# Substitutions in an antibody Fv against a DUF4911 protein

The target is a DUF4911 domain-containing protein from Halanaerobiaceae: MPDTREVMIKVPRKEIVFIDMLFKAYEGLAMVTVDKKEEGLIILDVTEGTKDDVLGILKNLQEKIPLQIIK

The starting Fv is: VH: EVQLVESGGGVVQPGGSLRLSCAVSGFTISSYAMHWVRQAPGKGLDWVSLIRGKSGNTYYADSVKGRFTISRDSSKNSLYLQMNSLRTEDTALYYCAKASMYYGGGKLRIKAIWGQGTMVTVSS VL: DIQMTQSPSSLSASVGDRVTITCRASQSIYYALNWYQQKPGKAPKLLIYVADNLQSGVPSRFSGSGSGTDFTLTISSLQPEDFATYYCQQFFSNTFTFGPGTKVDIK

Folding the sequences together gives this model.
Amino acid sequence: MPDTREVMIKVPRKEIVFIDMLFKAYEGLAMVTVDKKEEGLIILDVTEGTKDDVLGILKNLQEKIPLQIIK
Amino acid sequence: EVQLVESGGGVVQPGGSLRLSCAVSGFTISSYAMHWVRQAPGKGLDWVSLIRGKSGNTYYADSVKGRFTISRDSSKNSLYLQMNSLRTEDTALYYCAKASMYYGGGKLRIKAIWGQGTMVTVSS
Amino acid sequence: DIQMTQSPSSLSASVGDRVTITCRASQSIYYALNWYQQKPGKAPKLLIYVADNLQSGVPSRFSGSGSGTDFTLTISSLQPEDFATYYCQQFFSNTFTFGPGTKVDIK
């Protein structure tokens, strides 16, 4: 069964650091884990209360970053 | 409503100590990164320190490392700055601050909240 | 620590002028830059976040641009209420360094 607590994205290697720093600088929405096995894969651990906000933020970021939302 | 209220400022001699407090209402302090920022009279903004919400990790400007300690007390929903070995160049208005990110109106948004500041004067 | 510089340190301009303020980081900070406005006796007010996003309630004459190390704040048509000091701030590192500020005076 899919884990609805996780949001997964793929970004170019050069954008990983920015995404990580953004969510750490402005805490409270998601915990960010950079996956070590798959290049460019970032896992965002959200709550049911923050999921929609995180998805919306990611969609907004797609306007400047080639970011793919996987699930 | 979110409020940040600083207190504990005063006049102190060089080498002295002060503890600043920031009373927080409207959110749980341990959920967000909290900052101290200072501004000497007539001068620019000078970032001092932060404590991360979840991890509790602390970070400091080079000018205050080893002398200042940021901390919090979740039961009182309060942020603190312990300032030791004070110098005249530490004279400033000290703000606590919180910034958060949210999605609104189809856009990534930032909400930045600053307190009113508490004045620290270090003079002989 | 990431050093931030601003240019100019101060300027005087007439109402209606286009004003440009620059900010430079000592290393790449990608888009991790905010702009603040501060009027005398007041706490700083966020104007631009994440390089080029206009904060809610900020007039559209304000805009931000740049990435990496070089960033610009532009006021397209200066107004009397824009008398203030403007600061850039990086949030890329665990040390949230401010630029030294640019004071804008209205002639």

The site is largely helical. Its hydrophobic residues include Phe18, Met21, Leu22, Ile57 and Leu61, joined by polar Asn60 and Lys64, while a loop supplies Tyr26 and Glu27.

Antibody residues are marked VH or VL and numbered sequentially along each chain; unmarked residues belong to the target. All structures and binding outcomes here are computed, not measured. Each step modifies the baseline, the best design so far.

## VL Y30W

VL Tyr30, in CDR-L1, rests against target Phe18. Is the Y30W variant predicted to bind more strongly?

Result: No, it appears comparable, and the baseline stays. Tryptophan keeps Phe18, reaches Val17 and hydrogen-bonds to the Lys14 backbone. VL Ala32 loses Phe18, however, which may offset the gains.

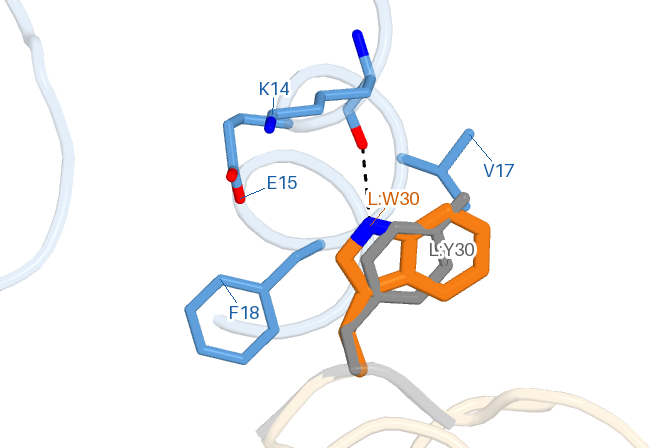
VL Y30W, old side chain gray and new orange, with target Lys14, Glu15, Val17 and Phe18 in blue. The close-ups each come from a single predicted structure, whose polar contacts are dashed; the text follows the consensus of the predictions, so the two can differ.

## VH G106E + VH I110L

In CDR-H3, VH Gly106 grazes Asn60 and VH Ile110 lies against Tyr26. Is G106E + I110L predicted to be beneficial, detrimental or neutral?

Result: Detrimental, so the pair is dropped. Glutamate finds no lasting partner, while leucine keeps Tyr26. VH Met101 loses Phe23 and Leu29, suggesting that one or both substitutions disturb the loop's fit.

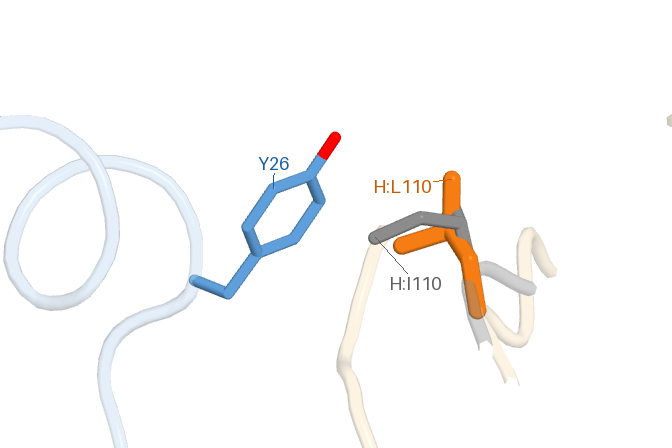
VH I110L beside target Tyr26.

## VH A99S

VH Ala99, in CDR-H3, also touches Tyr26. How does A99S affect modelled binding?

Result: Neutral: it is essentially unaltered, and alanine stays. Serine is similarly small and keeps the Tyr26 contact, with no evident benefit from its hydroxyl.

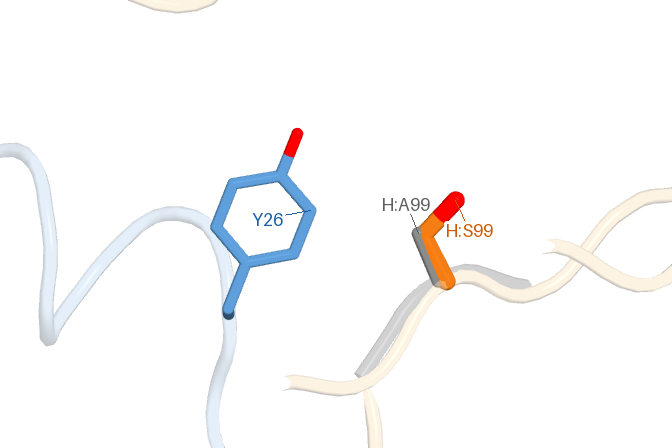
VH A99S beside target Tyr26.

## VL Y31E + VL F96V

VL Tyr31 in CDR-L1 contacts Phe18 and Lys64, and VL Phe96 in CDR-L3 covers Ala25. Is Y31E + F96V expected to strengthen binding?

Result: No, predicted binding is far weaker, and the pair is discarded. The variant cannot be placed reliably on the target, so its contacts are unknown. Removing two aromatic rings plausibly costs important packing.

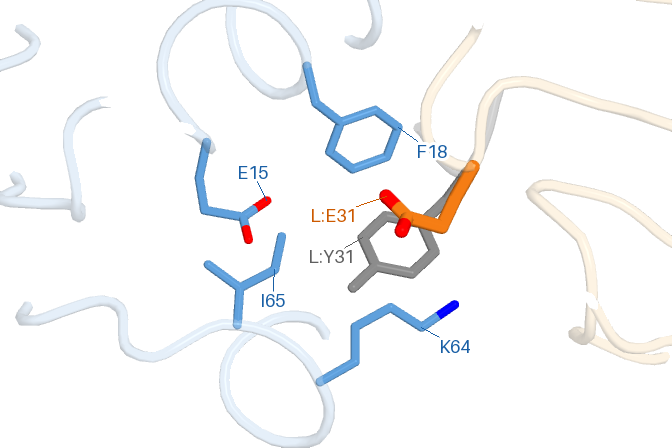
VL Y31E, overlaid on the baseline's pose, with target Glu15, Phe18, Lys64 and Ile65.

## VL A32L

VL Ala32, in CDR-L1, touches Phe18. Which label fits the prediction for A32L: beneficial, detrimental or neutral?

Result: Beneficial, and A32L joins the baseline. Leucine keeps Phe18 and extends to Met21 and Leu22. It probably fills hydrophobic space along this helix that a methyl group cannot reach.

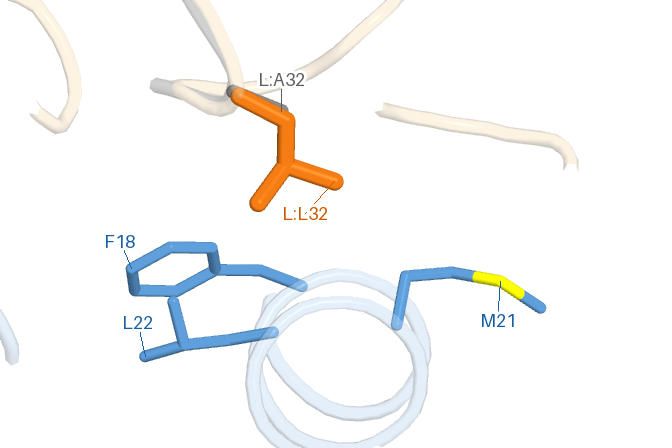
VL A32L with target Phe18, Met21 and Leu22.

## VH R52K + VH L108F

VH Arg52, in CDR-H2, hydrogen-bonds to the Lys24 backbone and forms a salt bridge with Glu27. VH Leu108, in CDR-H3, contacts Ile57 and Leu61, and its backbone bonds to Asn60. What is the predicted effect of R52K + L108F?

Result: Favourable: modelled binding improves, and both are carried forward. Lysine keeps the Lys24 bond and touches Glu27 without the salt bridge. Phenylalanine retains leucine's contacts and adds packing against Asn60. These small differences do not reveal which substitution helps.

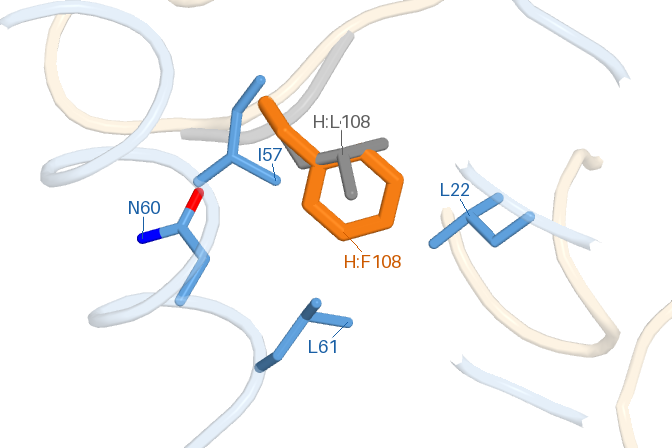
VH L108F with target Leu22, Ile57, Asn60 and Leu61.

## VL Y31N

VL Tyr31 spans Phe18 and Lys64. Is the Y31N variant predicted to bind more strongly?

Result: No, it appears to bind more weakly, so tyrosine stays. Asparagine keeps only Phe18. Although VL Asn53 gains a hydrogen bond to Lys64, VL Tyr30 loses Phe18 and VL Leu32 loses Leu22. The large ring probably both bridges the site and supports its neighbours' packing.

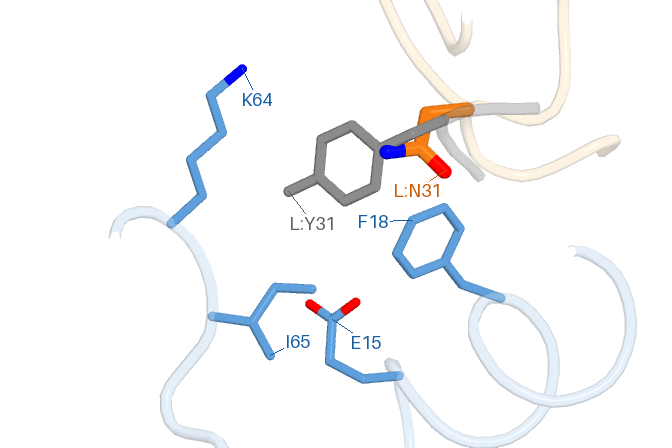
VL Y31N with target Glu15, Phe18, Lys64 and Ile65.

## VH K52R + VH I110V

VH Lys52 engages Glu27 and the Lys24 backbone, while VH Ile110 meets Tyr26. Is K52R + I110V computed to be beneficial, detrimental or neutral?

Result: Detrimental, and neither is kept. Arginine and valine retain those partners, but VH Phe108 loses Leu61 and VL Phe91 loses Leu22. The shorter valine may loosen nearby packing, though the return to arginine could also contribute.

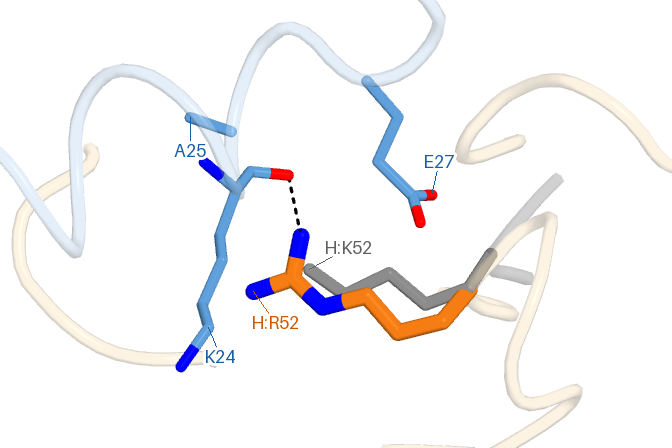
VH K52R with target Lys24, Ala25 and Glu27.

## VH Y103F + VH K107Y

In CDR-H3, VH Tyr103 lies across Asp53, Gly56 and Ile57, and VH Lys107 brushes Asn60. How does Y103F + K107Y affect predicted binding?

Result: Unfavourable: it suffers, and the baseline stands. Both new residues keep the old contacts, which therefore leave the decline unexplained. The lost hydroxyl or positive charge might matter.

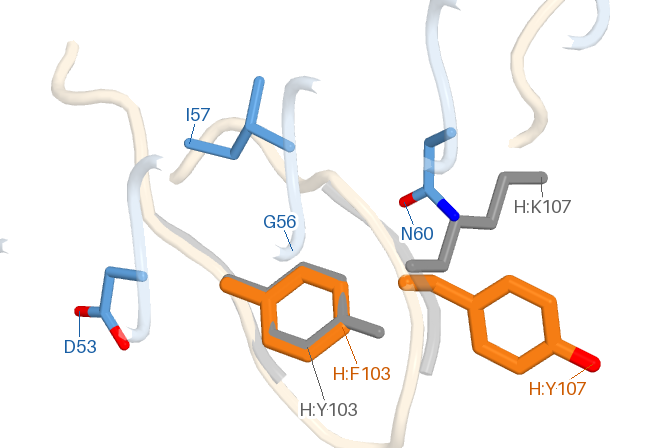
VH Y103F + VH K107Y with target Asp53, Gly56, Ile57 and Asn60.

## VH M101I + VH F108L

VH Met101, in CDR-H3, nestles among Leu22, Phe23, Tyr26, Leu29 and Ile57. VH Phe108 meets Ile57, Asn60 and Leu61. Is M101I + F108L expected to tighten binding?

Result: No, modelled binding is much weaker, and the pair is rejected. Isoleucine misses Phe23, while leucine lacks the Leu61 contact and the backbone bond to Asn60. Branched isoleucine may fit this pocket less well than flexible methionine, although its effect is not isolated.

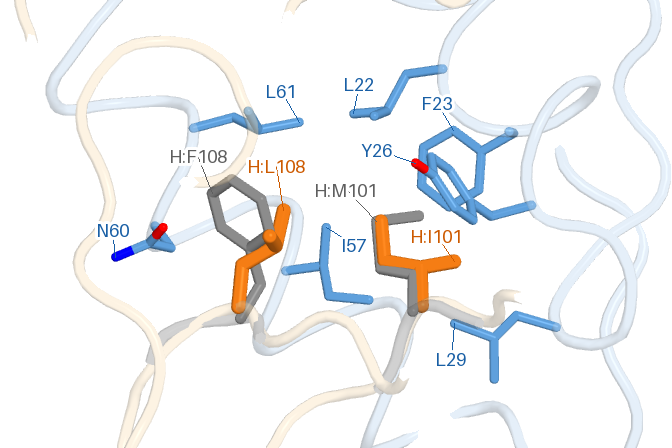
VH M101I + VH F108L with target Leu22, Phe23, Tyr26, Leu29, Ile57, Asn60 and Leu61.

## VH A99G + VL F91H

VH Ala99 touches Tyr26, and VL Phe91, in CDR-L3, contacts Leu22, Ala25 and Tyr26. Does the prediction make A99G + F91H beneficial, detrimental or neutral?

Result: Detrimental, so the baseline is unchanged. Glycine scarcely reaches Tyr26. Histidine hydrogen-bonds to Tyr26 but gives up Leu22 and Ala25. The new bond apparently cannot repay the lost nonpolar contact.

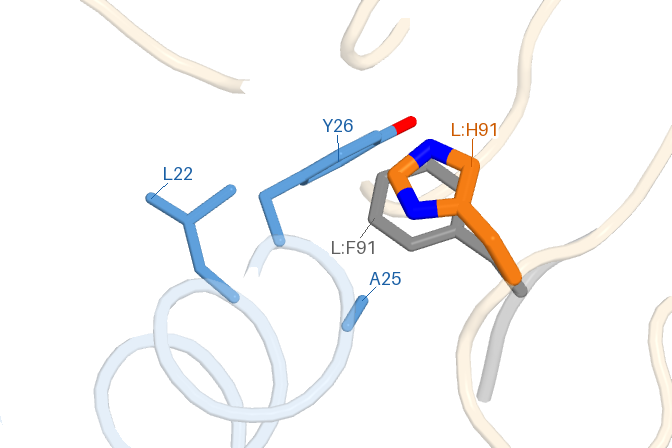
VL F91H with target Leu22, Ala25 and Tyr26.

## VH F108L + VL Y30S

VH Phe108 sits against Ile57, Asn60 and Leu61, and VL Tyr30 against Val17 and Phe18. What does F108L + Y30S do to computed binding?

Result: Favourable: it improves, and this becomes the baseline. Leucine holds Ile57, Leu61 and the backbone bond to Asn60, while serine touches only Phe18. The contacts do not explain the gain. Leucine is evidently acceptable here, which casts suspicion on VH M101I in the earlier pairing.

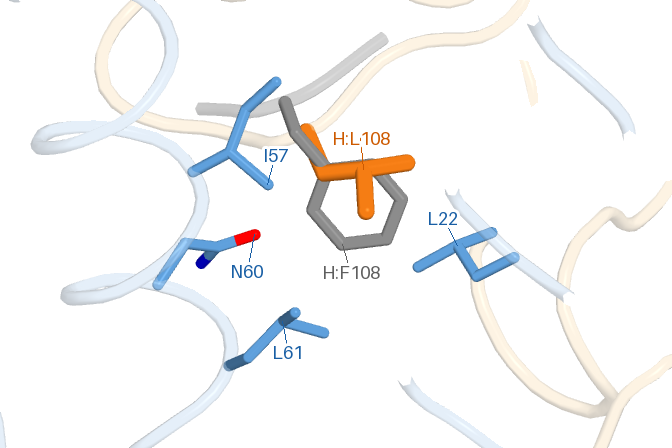
VH F108L with target Leu22, Ile57, Asn60 and Leu61.

## VH Y103W

VH Tyr103 covers Asp53, Gly56 and Ile57. Is the Y103W variant predicted to bind more strongly?

Result: No, it appears weaker, and tyrosine remains. Tryptophan keeps these partners and adds Asn60, so lost contact is not the explanation. Its bulkier ring may sit less comfortably on the helix.

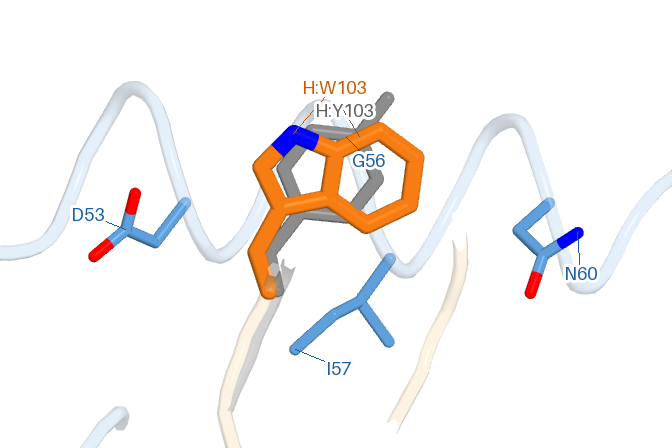
VH Y103W with target Asp53, Gly56, Ile57 and Asn60.

## VL D52A + VL F96N

VL Asp52, in CDR-L2, forms a salt bridge with Lys64, and VL Phe96 rests on Ala25. Is D52A + F96N expected to be beneficial, detrimental or neutral?

Result: Detrimental, and both are dropped. Neither new residue holds a stable contact; VL Tyr31 also loses Lys64, and VL Phe91 loses Leu22. The missing charge pair, the missing ring or both could be responsible.

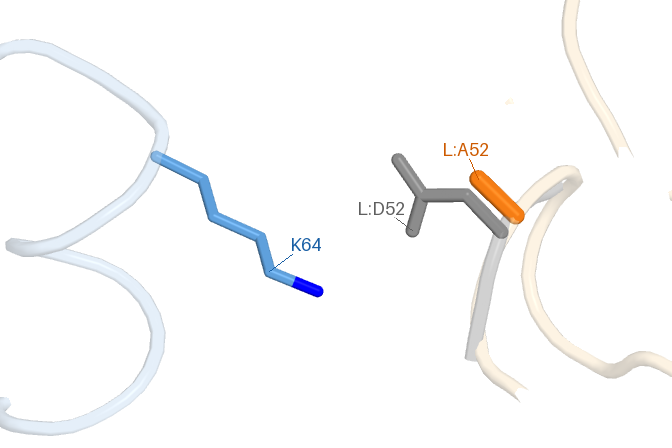
VL D52A beside target Lys64.

## VH S55N + VH S100V

VH Ser55 in CDR-H2 skims Glu27, and VH Ser100 in CDR-H3 only just reaches Tyr26. How does S55N + S100V affect modelled binding?

Result: Neutral: it is about the same, and the baseline stays. Asparagine makes no persistent contact and valine remains marginal to Tyr26, suggesting that both positions are peripheral.

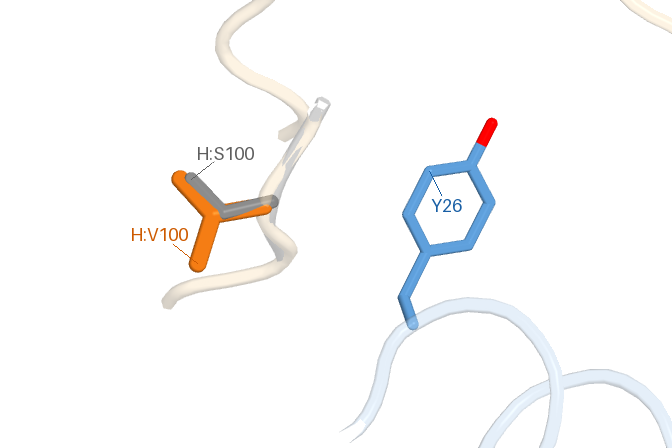
VH S100V beside target Tyr26.

## The resulting design

The best design carries VH R52K + VL Y30S + VL A32L: VH: EVQLVESGGGVVQPGGSLRLSCAVSGFTISSYAMHWVRQAPGKGLDWVSLIKGKSGNTYYADSVKGRFTISRDSSKNSLYLQMNSLRTEDTALYYCAKASMYYGGGKLRIKAIWGQGTMVTVSS VL: DIQMTQSPSSLSASVGDRVTITCRASQSISYLLNWYQQKPGKAPKLLIYVADNLQSGVPSRFSGSGSGTDFTLTISSLQPEDFATYYCQQFFSNTFTFGPGTKVDIK

It is predicted to bind far better than the starting Fv, with a confidently modelled interface.

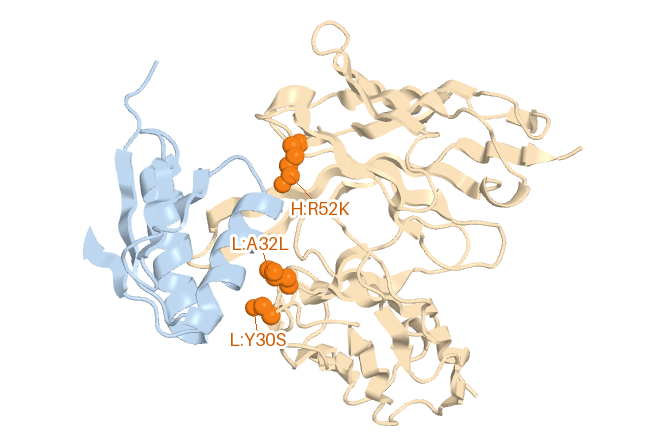
The final complex, target pale blue and Fv pale orange, with side chains that differ from the start as orange spheres.

## What does this target want from a binder?

The predictions favour well-fitted hydrophobic side chains. Leucine at VL 32, reaching target Phe18, Met21 and Leu22, is the only gain traced to a single substitution. Around it, they favour aromatic VL Tyr31, VL Phe91 and VL Phe96, whereas VL 30 need not be large.

In CDR-H3, the preferred set is flexible VH Met101 in the hydrophobic pocket, VH Tyr103 on the helix, and leucine or phenylalanine at VH 108. Target Tyr26 is flanked by VH Ile110 and a small residue, alanine or serine, at VH 99. The favoured polar links are VH Lys52 to the Lys24 backbone, the CDR-H2 backbone to Glu27, VL Asn34 to Tyr26 and VL Asp52 to Lys64.

The predictions discourage smaller or more polar replacements for the aromatics at VL 31, 91 and 96, reshaping VH Met101 or VH Ile110, and enlarging VH Tyr103, though much of this evidence comes from paired substitutions. An added contact or hydrogen bond does not by itself ensure better predicted binding.